# Substitutions in a minibinder against a Gcp-like domain-containing protein

The target was a Gcp-like domain-containing protein from the Patescibacteria group.

Target sequence: MFLLINTAEKGQVELALFDAERLEQKKYPAENRDVLTSVDDFLSSLGTSKDNIQGVMVVVGAGGFTSTRIATTIANGFAYARAIPVMGISIDQVPEAQKLIPALLFRPRGQYVSATYSGEPNIGKIEK

Starting binder sequence: SPEGNLVDIFRIVFATVKANSGLSDEEQVRRASERVGEAVPGLDEVENELLEALIALAIILNR

Co-folded model of the target and the binder:
């Protein structure tokens, strides 16, 4: 199964759990601090072990600056911890997420999305 | 490099949480934040919010 994290709309997170044939989705009212709790609740509500996630998609380029960085941090952290692929997608690609599974699976492990939130100051610089 | 610092932060966070998994969530957060601060000083307010999210994720994934 694959996880999609979409924080593009202010005040909510949209989550999807899917494979090539099925997709379950839910919207949570969420501020930045609630995104991780929403992910945890979503997977628990569907009876899905975090070990069953084979890859993560995260929406970039459409939401608020900080909410997008929180979503990418969670996606990258999940990918690091489970040694699974992660990729950024645009808001326009969300309806096509199931078709993007092959592209996600081709991403090398250890390759992360927009990774400029390290201890080095990169104020005003955004990588997509 | 930015990629090198990110991986170092991930490594420190997940290793610290794993090593301290018998402690309360609050104490795991405190120790992981301290370890990252020692290795990567000068995180701004936004970067600290990202770090808190990452530590919370590490705790959840280590359960």
């Amino acid at each position: 199964m694959f996880l999609l994290i979409n924080t593009a709309e202010k005040g909510q997170v949209e989550l999807a759990l899917f494979d090539a044939e099925r997709l379950e989705q839910k919207k949570y009212p969420a501020e930045n601090r609630d995104v991780l709790t929403s992910v945890d609740d979503f997977l628990s509500s569907l009876g899905t072990s975090k070990d069953n996630i084979q890859g993560v998609m995260v929406v970039v380029g459409a939401g608020g600056f900080t909410s997008t960085r929180i979503a990418t941090t969670i996606a990258n952290g999940f990918a690091y911890a489970r040694a699974i692929p992660v990729m950024g997608i645009s808001i326009d690609q969300v309806p096509e997420a199931q078709k993007l599974i092959p592209a996600l699976l081709f991403r090398p492990r250890g390759q992360y999305v927009s990774a400029t939130y390290s201890g080095e100051p990169n104020i005003g610089k955004i990588e997509k | 490099s930015p990629e090198g610092n990110l991986v170092d932060i991930f490594r420190i966070v997940f290793a610290t949480v794993k090593a301290n998994s018998g402690l309360s969530d609050e104490e795991q957060v405190r120790r992981a934040s301290e370890r990252v601060g020692e290795a990567v000083p000068g995180l701004d307010e936004v970067e600290n919010e990202l770090l808190e999210a990452l530590i919370a994720l590490a705790i959840i994934l280590n359960r």

Every structure and binding effect described here was predicted by computation, not measured.

## 1. L54→K and L57→R

Relative to the starting design, the first reference, L54→K with L57→R made the predicted interaction far weaker. In binder helix 3, L54 had grazed target T73 and G77, while L57 had nestled against target L36, I74, G77 and F78. The candidate could not be placed reliably, probably because two positive charges now faced a largely nonpolar surface. Their separate effects could not be told apart here.

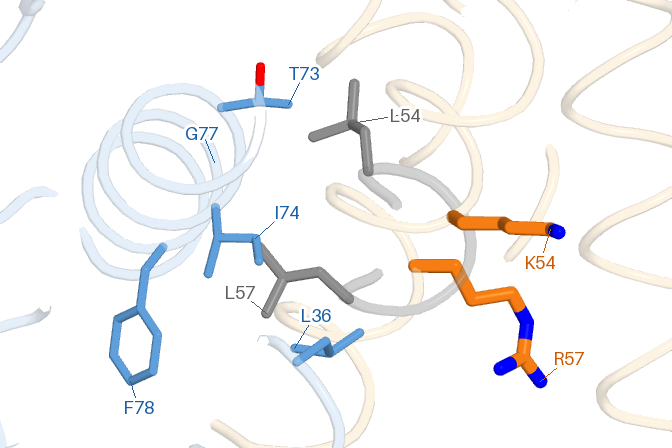
L54→K and L57→R laid onto the reference pose, with old side chains gray, new ones orange, and target L36, T73, I74, G77 and F78 blue. Only one of the repeated predictions is pictured each time, with dashes for its possible hydrogen bonds; the text goes by what most predictions agree on, which may be fewer bonds.

## 2. V40→T and L43→H

The predicted affinity with V40→T and L43→H roughly equalled the reference's. Neither binder loop position held a lasting contact with the target before or after, which may explain why more polar side chains were tolerated, although the binder shifted.

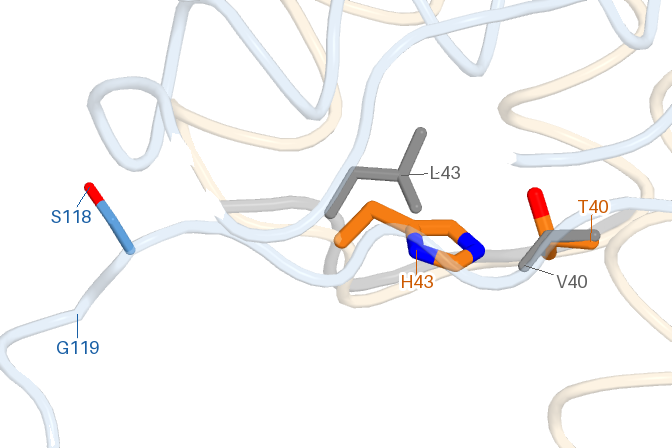
V40→T and L43→H, with target S118 and G119.

## 3. L43→F

For L43→F, the direction of predicted binding was downward. Neither side chain at this loop position steadily engaged the target, but the binder moved. Binder E3 gained contact with target S114 and a hydrogen bond to the target A115 backbone, and binder R11 settled against target Y80. Meanwhile, binder F10 lost target N76 and Y112, and binder F14 lost target G77. The lost aromatic packing may have outweighed the gains.

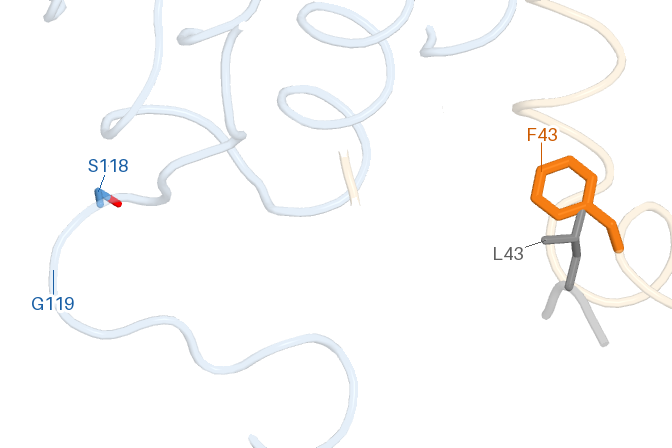
L43→F, with target S118 and G119.

## 4. L50→D

With L50→D, modelled affinity was essentially preserved. This helix 3 leucine had rested on target R69 and I70. In a shifted pose, aspartate formed a salt bridge with R69, touched target I123 and G124, and hydrogen-bonded to the G124 backbone. Binder L43 also reached I123. The new contacts apparently offset the lost nonpolar ones, but the substitution was not kept.

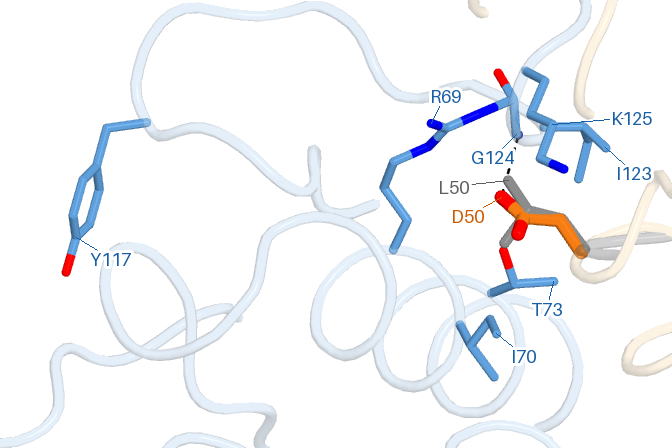
L50→D, with target residues including R69, I70, I123 and G124.

## 5. L61→R

Compared with the reference, L61→R made the computed interaction far weaker. Near the end of helix 3, leucine had lain against target K50, F78 and R82, with a hydrogen bond from its backbone to R82. The arginine candidate had no dependable pose. A positive charge beside two positive target residues plausibly caused repulsion.

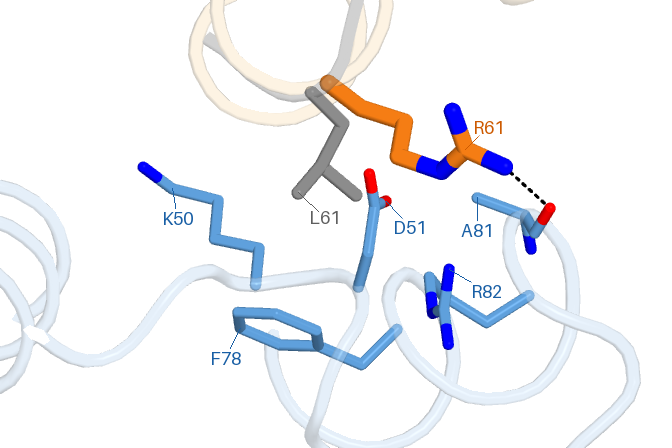
L61→R, with target K50, D51, F78, A81 and R82.

## 6. I60→H

The affinity predicted for I60→H trailed the reference's. Isoleucine in helix 3 had contacted target L36 and K50. Histidine hydrogen-bonded to target D40 and K50 but left L36, and as the binder moved, its L61 lost both packing and the backbone hydrogen bond with target R82. Surface hydrogen bonds compete with water, so the new ones may not have repaid those losses.

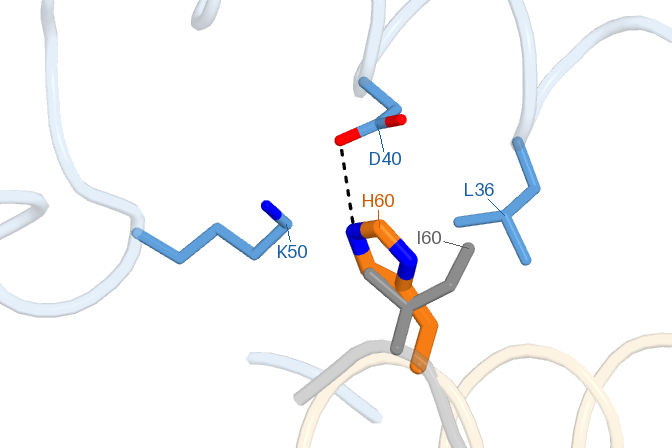
I60→H, with target L36, D40 and K50.

## 7. L54→H

L54→H sent predicted binding sharply downward. Leucine had only brushed target T73 and G77, yet replacing it alone left no trustworthy pose, a result those light contacts did not explain. Together with candidate 1, this suggested that bulky polar residues here disturbed either the close approach of helix 3 or the binder's own packing.

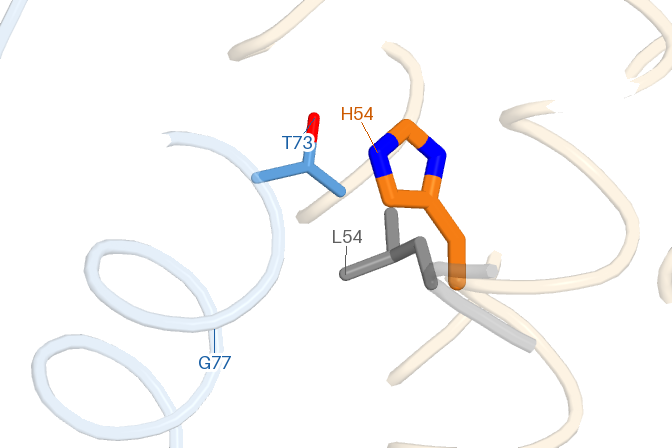
L54→H, with target T73 and G77.

## 8. L61→Q

With L61→Q, expected affinity fell steeply. Leucine's fit against target K50, F78 and R82 gave way to a complex that could not be modelled with confidence. Glutamine is neutral, so repulsion could not be the whole story at this position. Losing nonpolar packing without a compensating interaction probably mattered too.

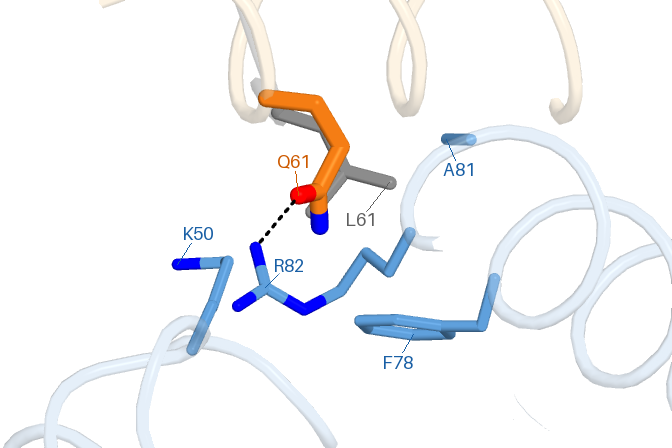
L61→Q, with target K50, F78, A81 and R82.

## 9. S1→E

Relative to the reference, S1→E weakened the predicted interaction. The binder's first residue had no persistent target partner in either form. The pose changed, but the contacts did not explain the loss.

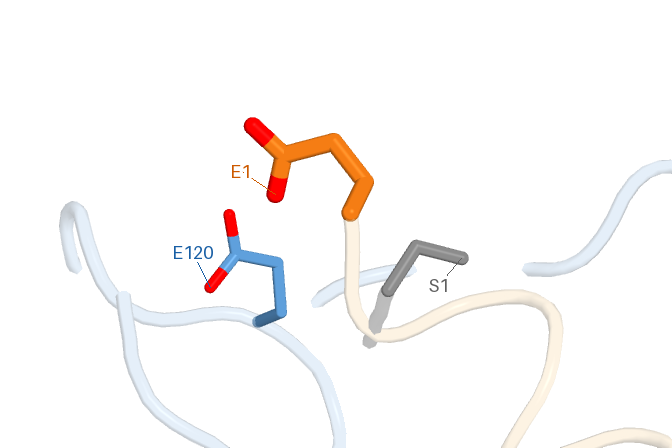
S1→E, with target E120.

## 10. E47→Q

The computed affinity with E47→Q about matched the reference's. Glutamate in helix 3 had made only glancing contact with target R69, and glutamine, in an altered pose, held none steadily. That marginal contact seemed to have contributed little.

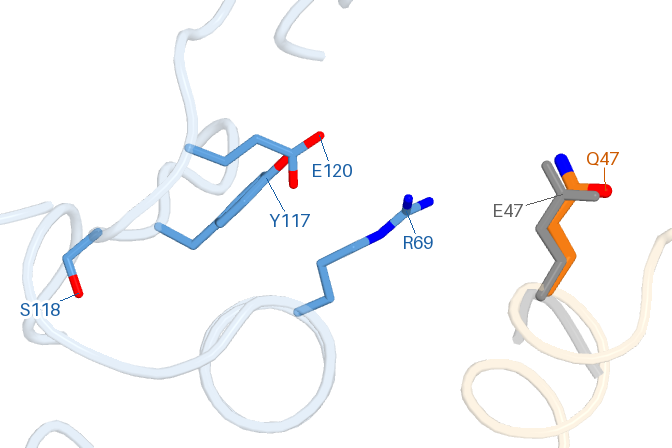
E47→Q, with target R69, Y117, S118 and E120.

## 11. E47→D

For E47→D, predicted binding moved in neither direction. The binder repositioned, and the shorter acid turned a faint contact with target R69 into a salt bridge. With amide and acid faring alike, charge here appeared to matter little.

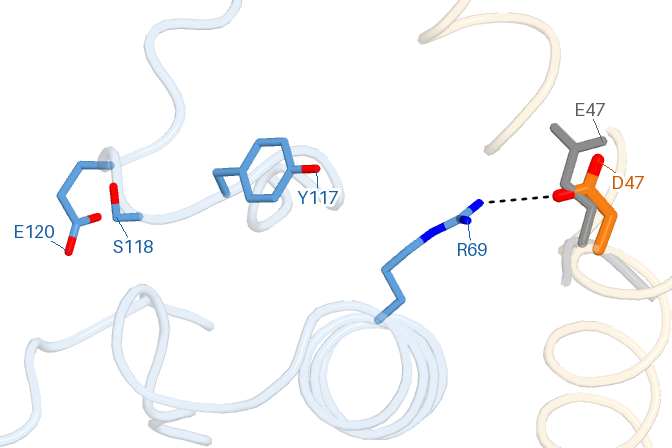
E47→D, with target R69, Y117, S118 and E120.

## 12. A56→R

With A56→R, modelled affinity climbed, and this candidate became the reference. Both alanine and arginine at this helix 3 position merely skimmed target L36. The binder sat differently, but no new contact accounted for the gain.

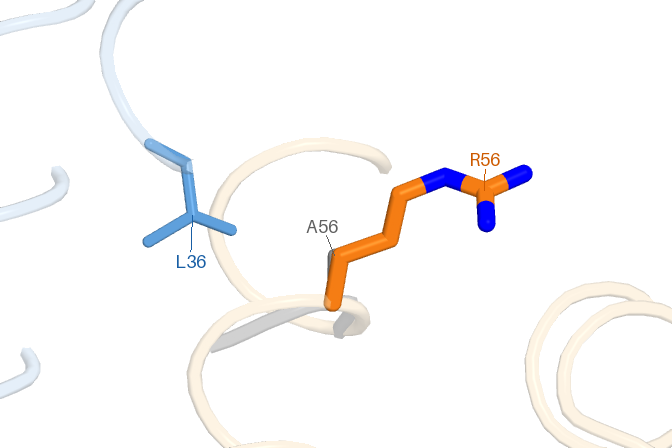
A56→R, with target L36.

## 13. L57→T

Against the new reference, L57→T made the predicted interaction neither stronger nor weaker. Threonine kept target G77 and F78 but no longer reached target L36 or I74, and binder F10 lost G77. A small, uncharged residue was thus tolerated, hinting that candidate 1 had suffered from charge or from losing binder L54. Leucine was retained.

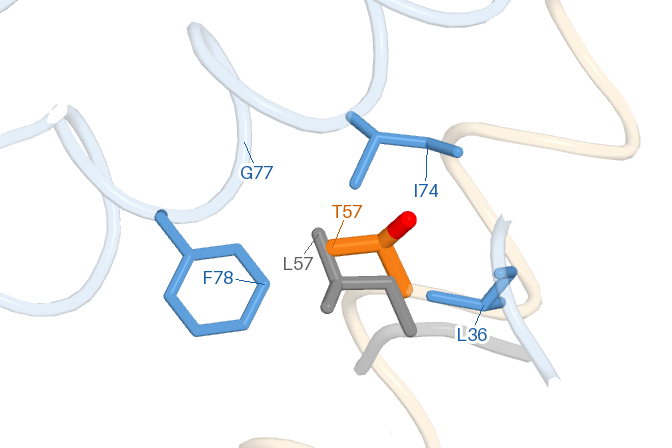
L57→T, with target L36, I74, G77 and F78.

## 14. L50→M

The affinity expected from L50→M was about level with the reference's. Methionine covered target R69 and I70 as leucine had, consistent with their similar size and nonpolar character. Binder L61 lost its backbone hydrogen bond to target R82 without evident cost. The reference stayed unchanged.

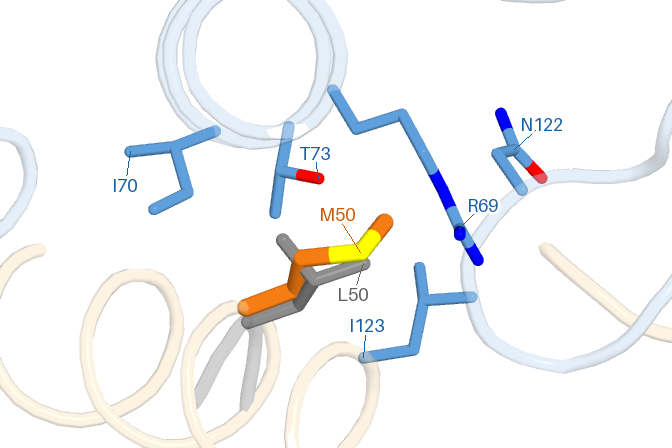
L50→M, with target R69, I70, T73, N122 and I123.

## 15. R11→K

R11→K pushed predicted binding neither up nor down. This helix 1 substitution preserved both the positive charge and a marginal contact with target Y80, so the target presumably met much the same surface. It was not carried forward.

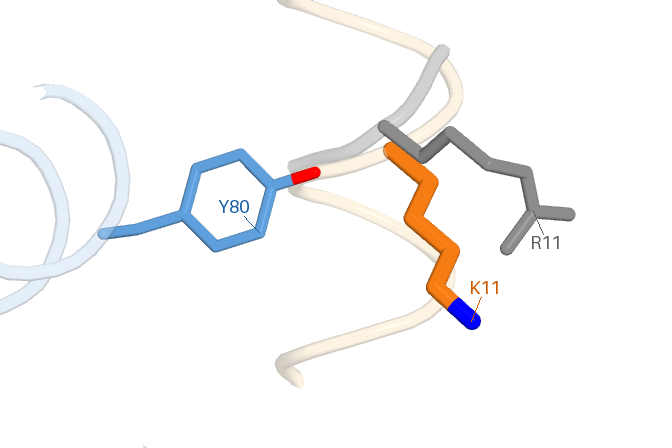
R11→K, with target Y80.

## 16. E49→M and A53→T

When E49→M and A53→T were made together, computed affinity rose, and both joined the reference. In helix 3, methionine kept glutamate's contact with target I70 while offering it a nonpolar partner. Alanine had scarcely reached target L36, whereas the larger threonine fitted against target L36 and I74. Either could have improved coverage of this hydrophobic patch, and neither was tested alone.

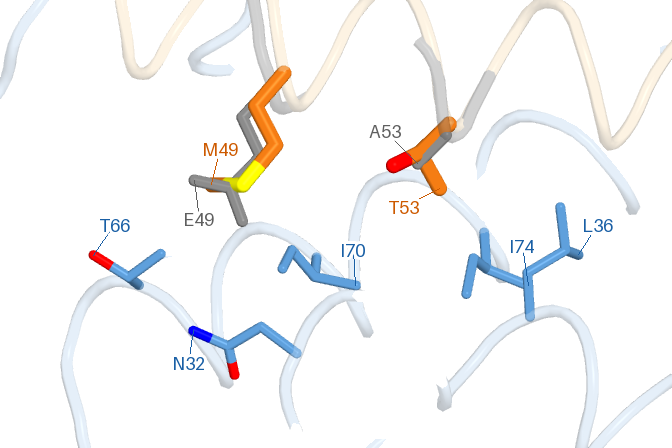
E49→M and A53→T, with target N32, L36, T66, I70 and I74.

## 17. P2→F

Relative to that reference, P2→F strengthened the predicted interaction and was kept. In the binder's N-terminal loop, proline had lightly touched target K125, while phenylalanine lay against target T73. Binder E3 also gained a salt bridge with target R69, binder L6 met target N76, and binder V7 met target Y112. The benefit may have come from seating this whole segment better, as well as from the ring itself.

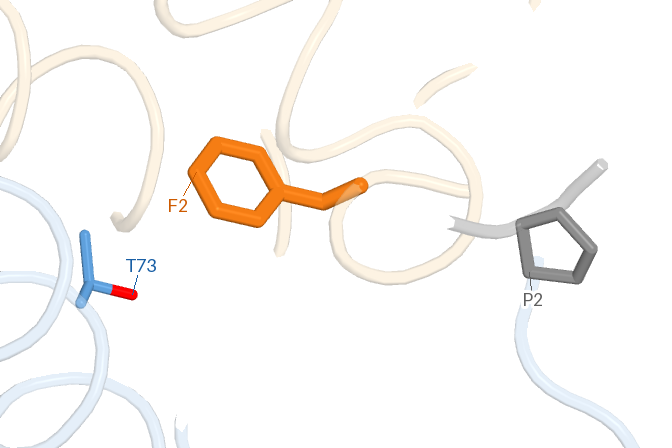
P2→F, with the old binder laid onto the new pose and target T73 drawn.

## 18. F10→Q

The modelled affinity with F10→Q roughly equalled the reference's. The helix 1 ring had spanned target N76, G77, Y80 and Y112. Glutamine retained Y80 and hydrogen-bonded to the G77 backbone, which glycine's lack of a side chain leaves accessible. That bond may have compensated for the reduced packing, but phenylalanine stayed.

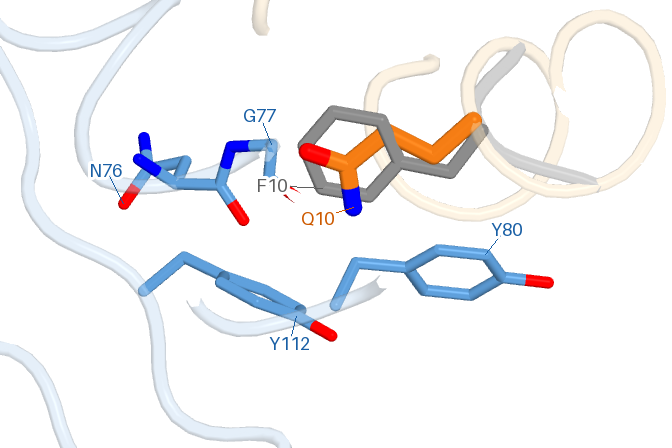
F10→Q, with target N76, G77, Y80 and Y112.

## 19. L61→D

For L61→D, predicted binding showed no clear movement, and leucine was retained. Aspartate exchanged leucine's packing against target K50, F78 and R82, and its backbone hydrogen bond, for a salt bridge with R82. A negative charge may have supplied compensation that arginine and glutamine could not. However, those were tested on an earlier reference, and this one may simply have been more forgiving.

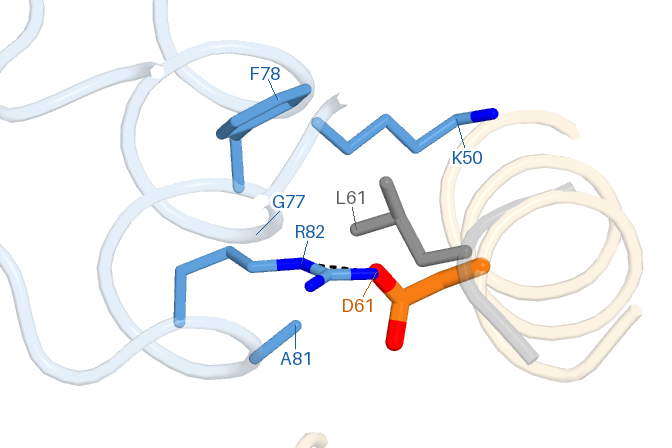
L61→D, with target K50, G77, F78, A81 and R82.

## The best design and what the target wants

Candidate 17 was the best overall, carrying P2→F, E49→M, A53→T and A56→R. It was predicted to bind far better than the start, and its interface was modelled with confidence.

Final binder sequence: SFEGNLVDIFRIVFATVKANSGLSDEEQVRRASERVGEAVPGLDEVENMLLETLIRLAIILNR

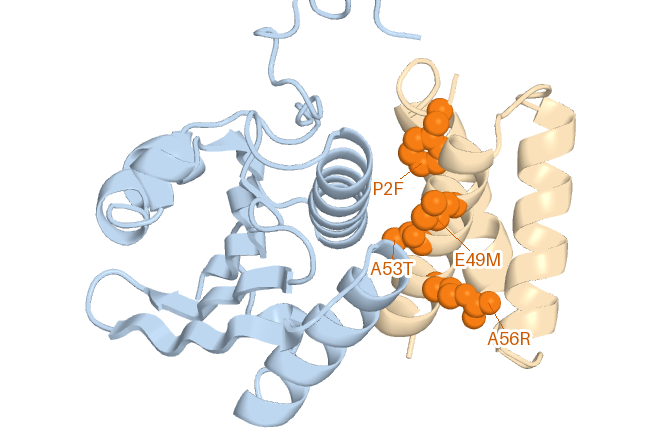
The final complex, with the target pale blue, the binder pale orange and side chains that differ from the start as orange spheres.

The predictions favored a mostly nonpolar face on binder helix 3. Binder M49 and L50 covered target I70, binder T53 and L57 covered target L36 and I74, and binder I60 and L61 extended the interface to target K50, F78 and R82. Arginine was favored over alanine at binder position 56, for unclear reasons. Toward the N-terminus, the predictions favored an aromatic binder F2 against target T73, with binder E3 paired to target R69. Binder L6, V7, F10 and F14 together covered target N76, G77, Y80, A81 and Y112.

Polar replacements at the interface broke even when they found a partner, as binder D50, Q10 and D61 did, or retained some packing, as binder T57 did. New polar bonds alone did not ensure a predicted gain. The predictions argued most strongly against bulky polar or positive residues at binder positions 54 and 61, and also against histidine at 60, while arginine at 57 remained suspect but untested alone. Phenylalanine at binder position 43 and glutamate at 1 were disfavored too, so even positions without a lasting target contact were not free to change.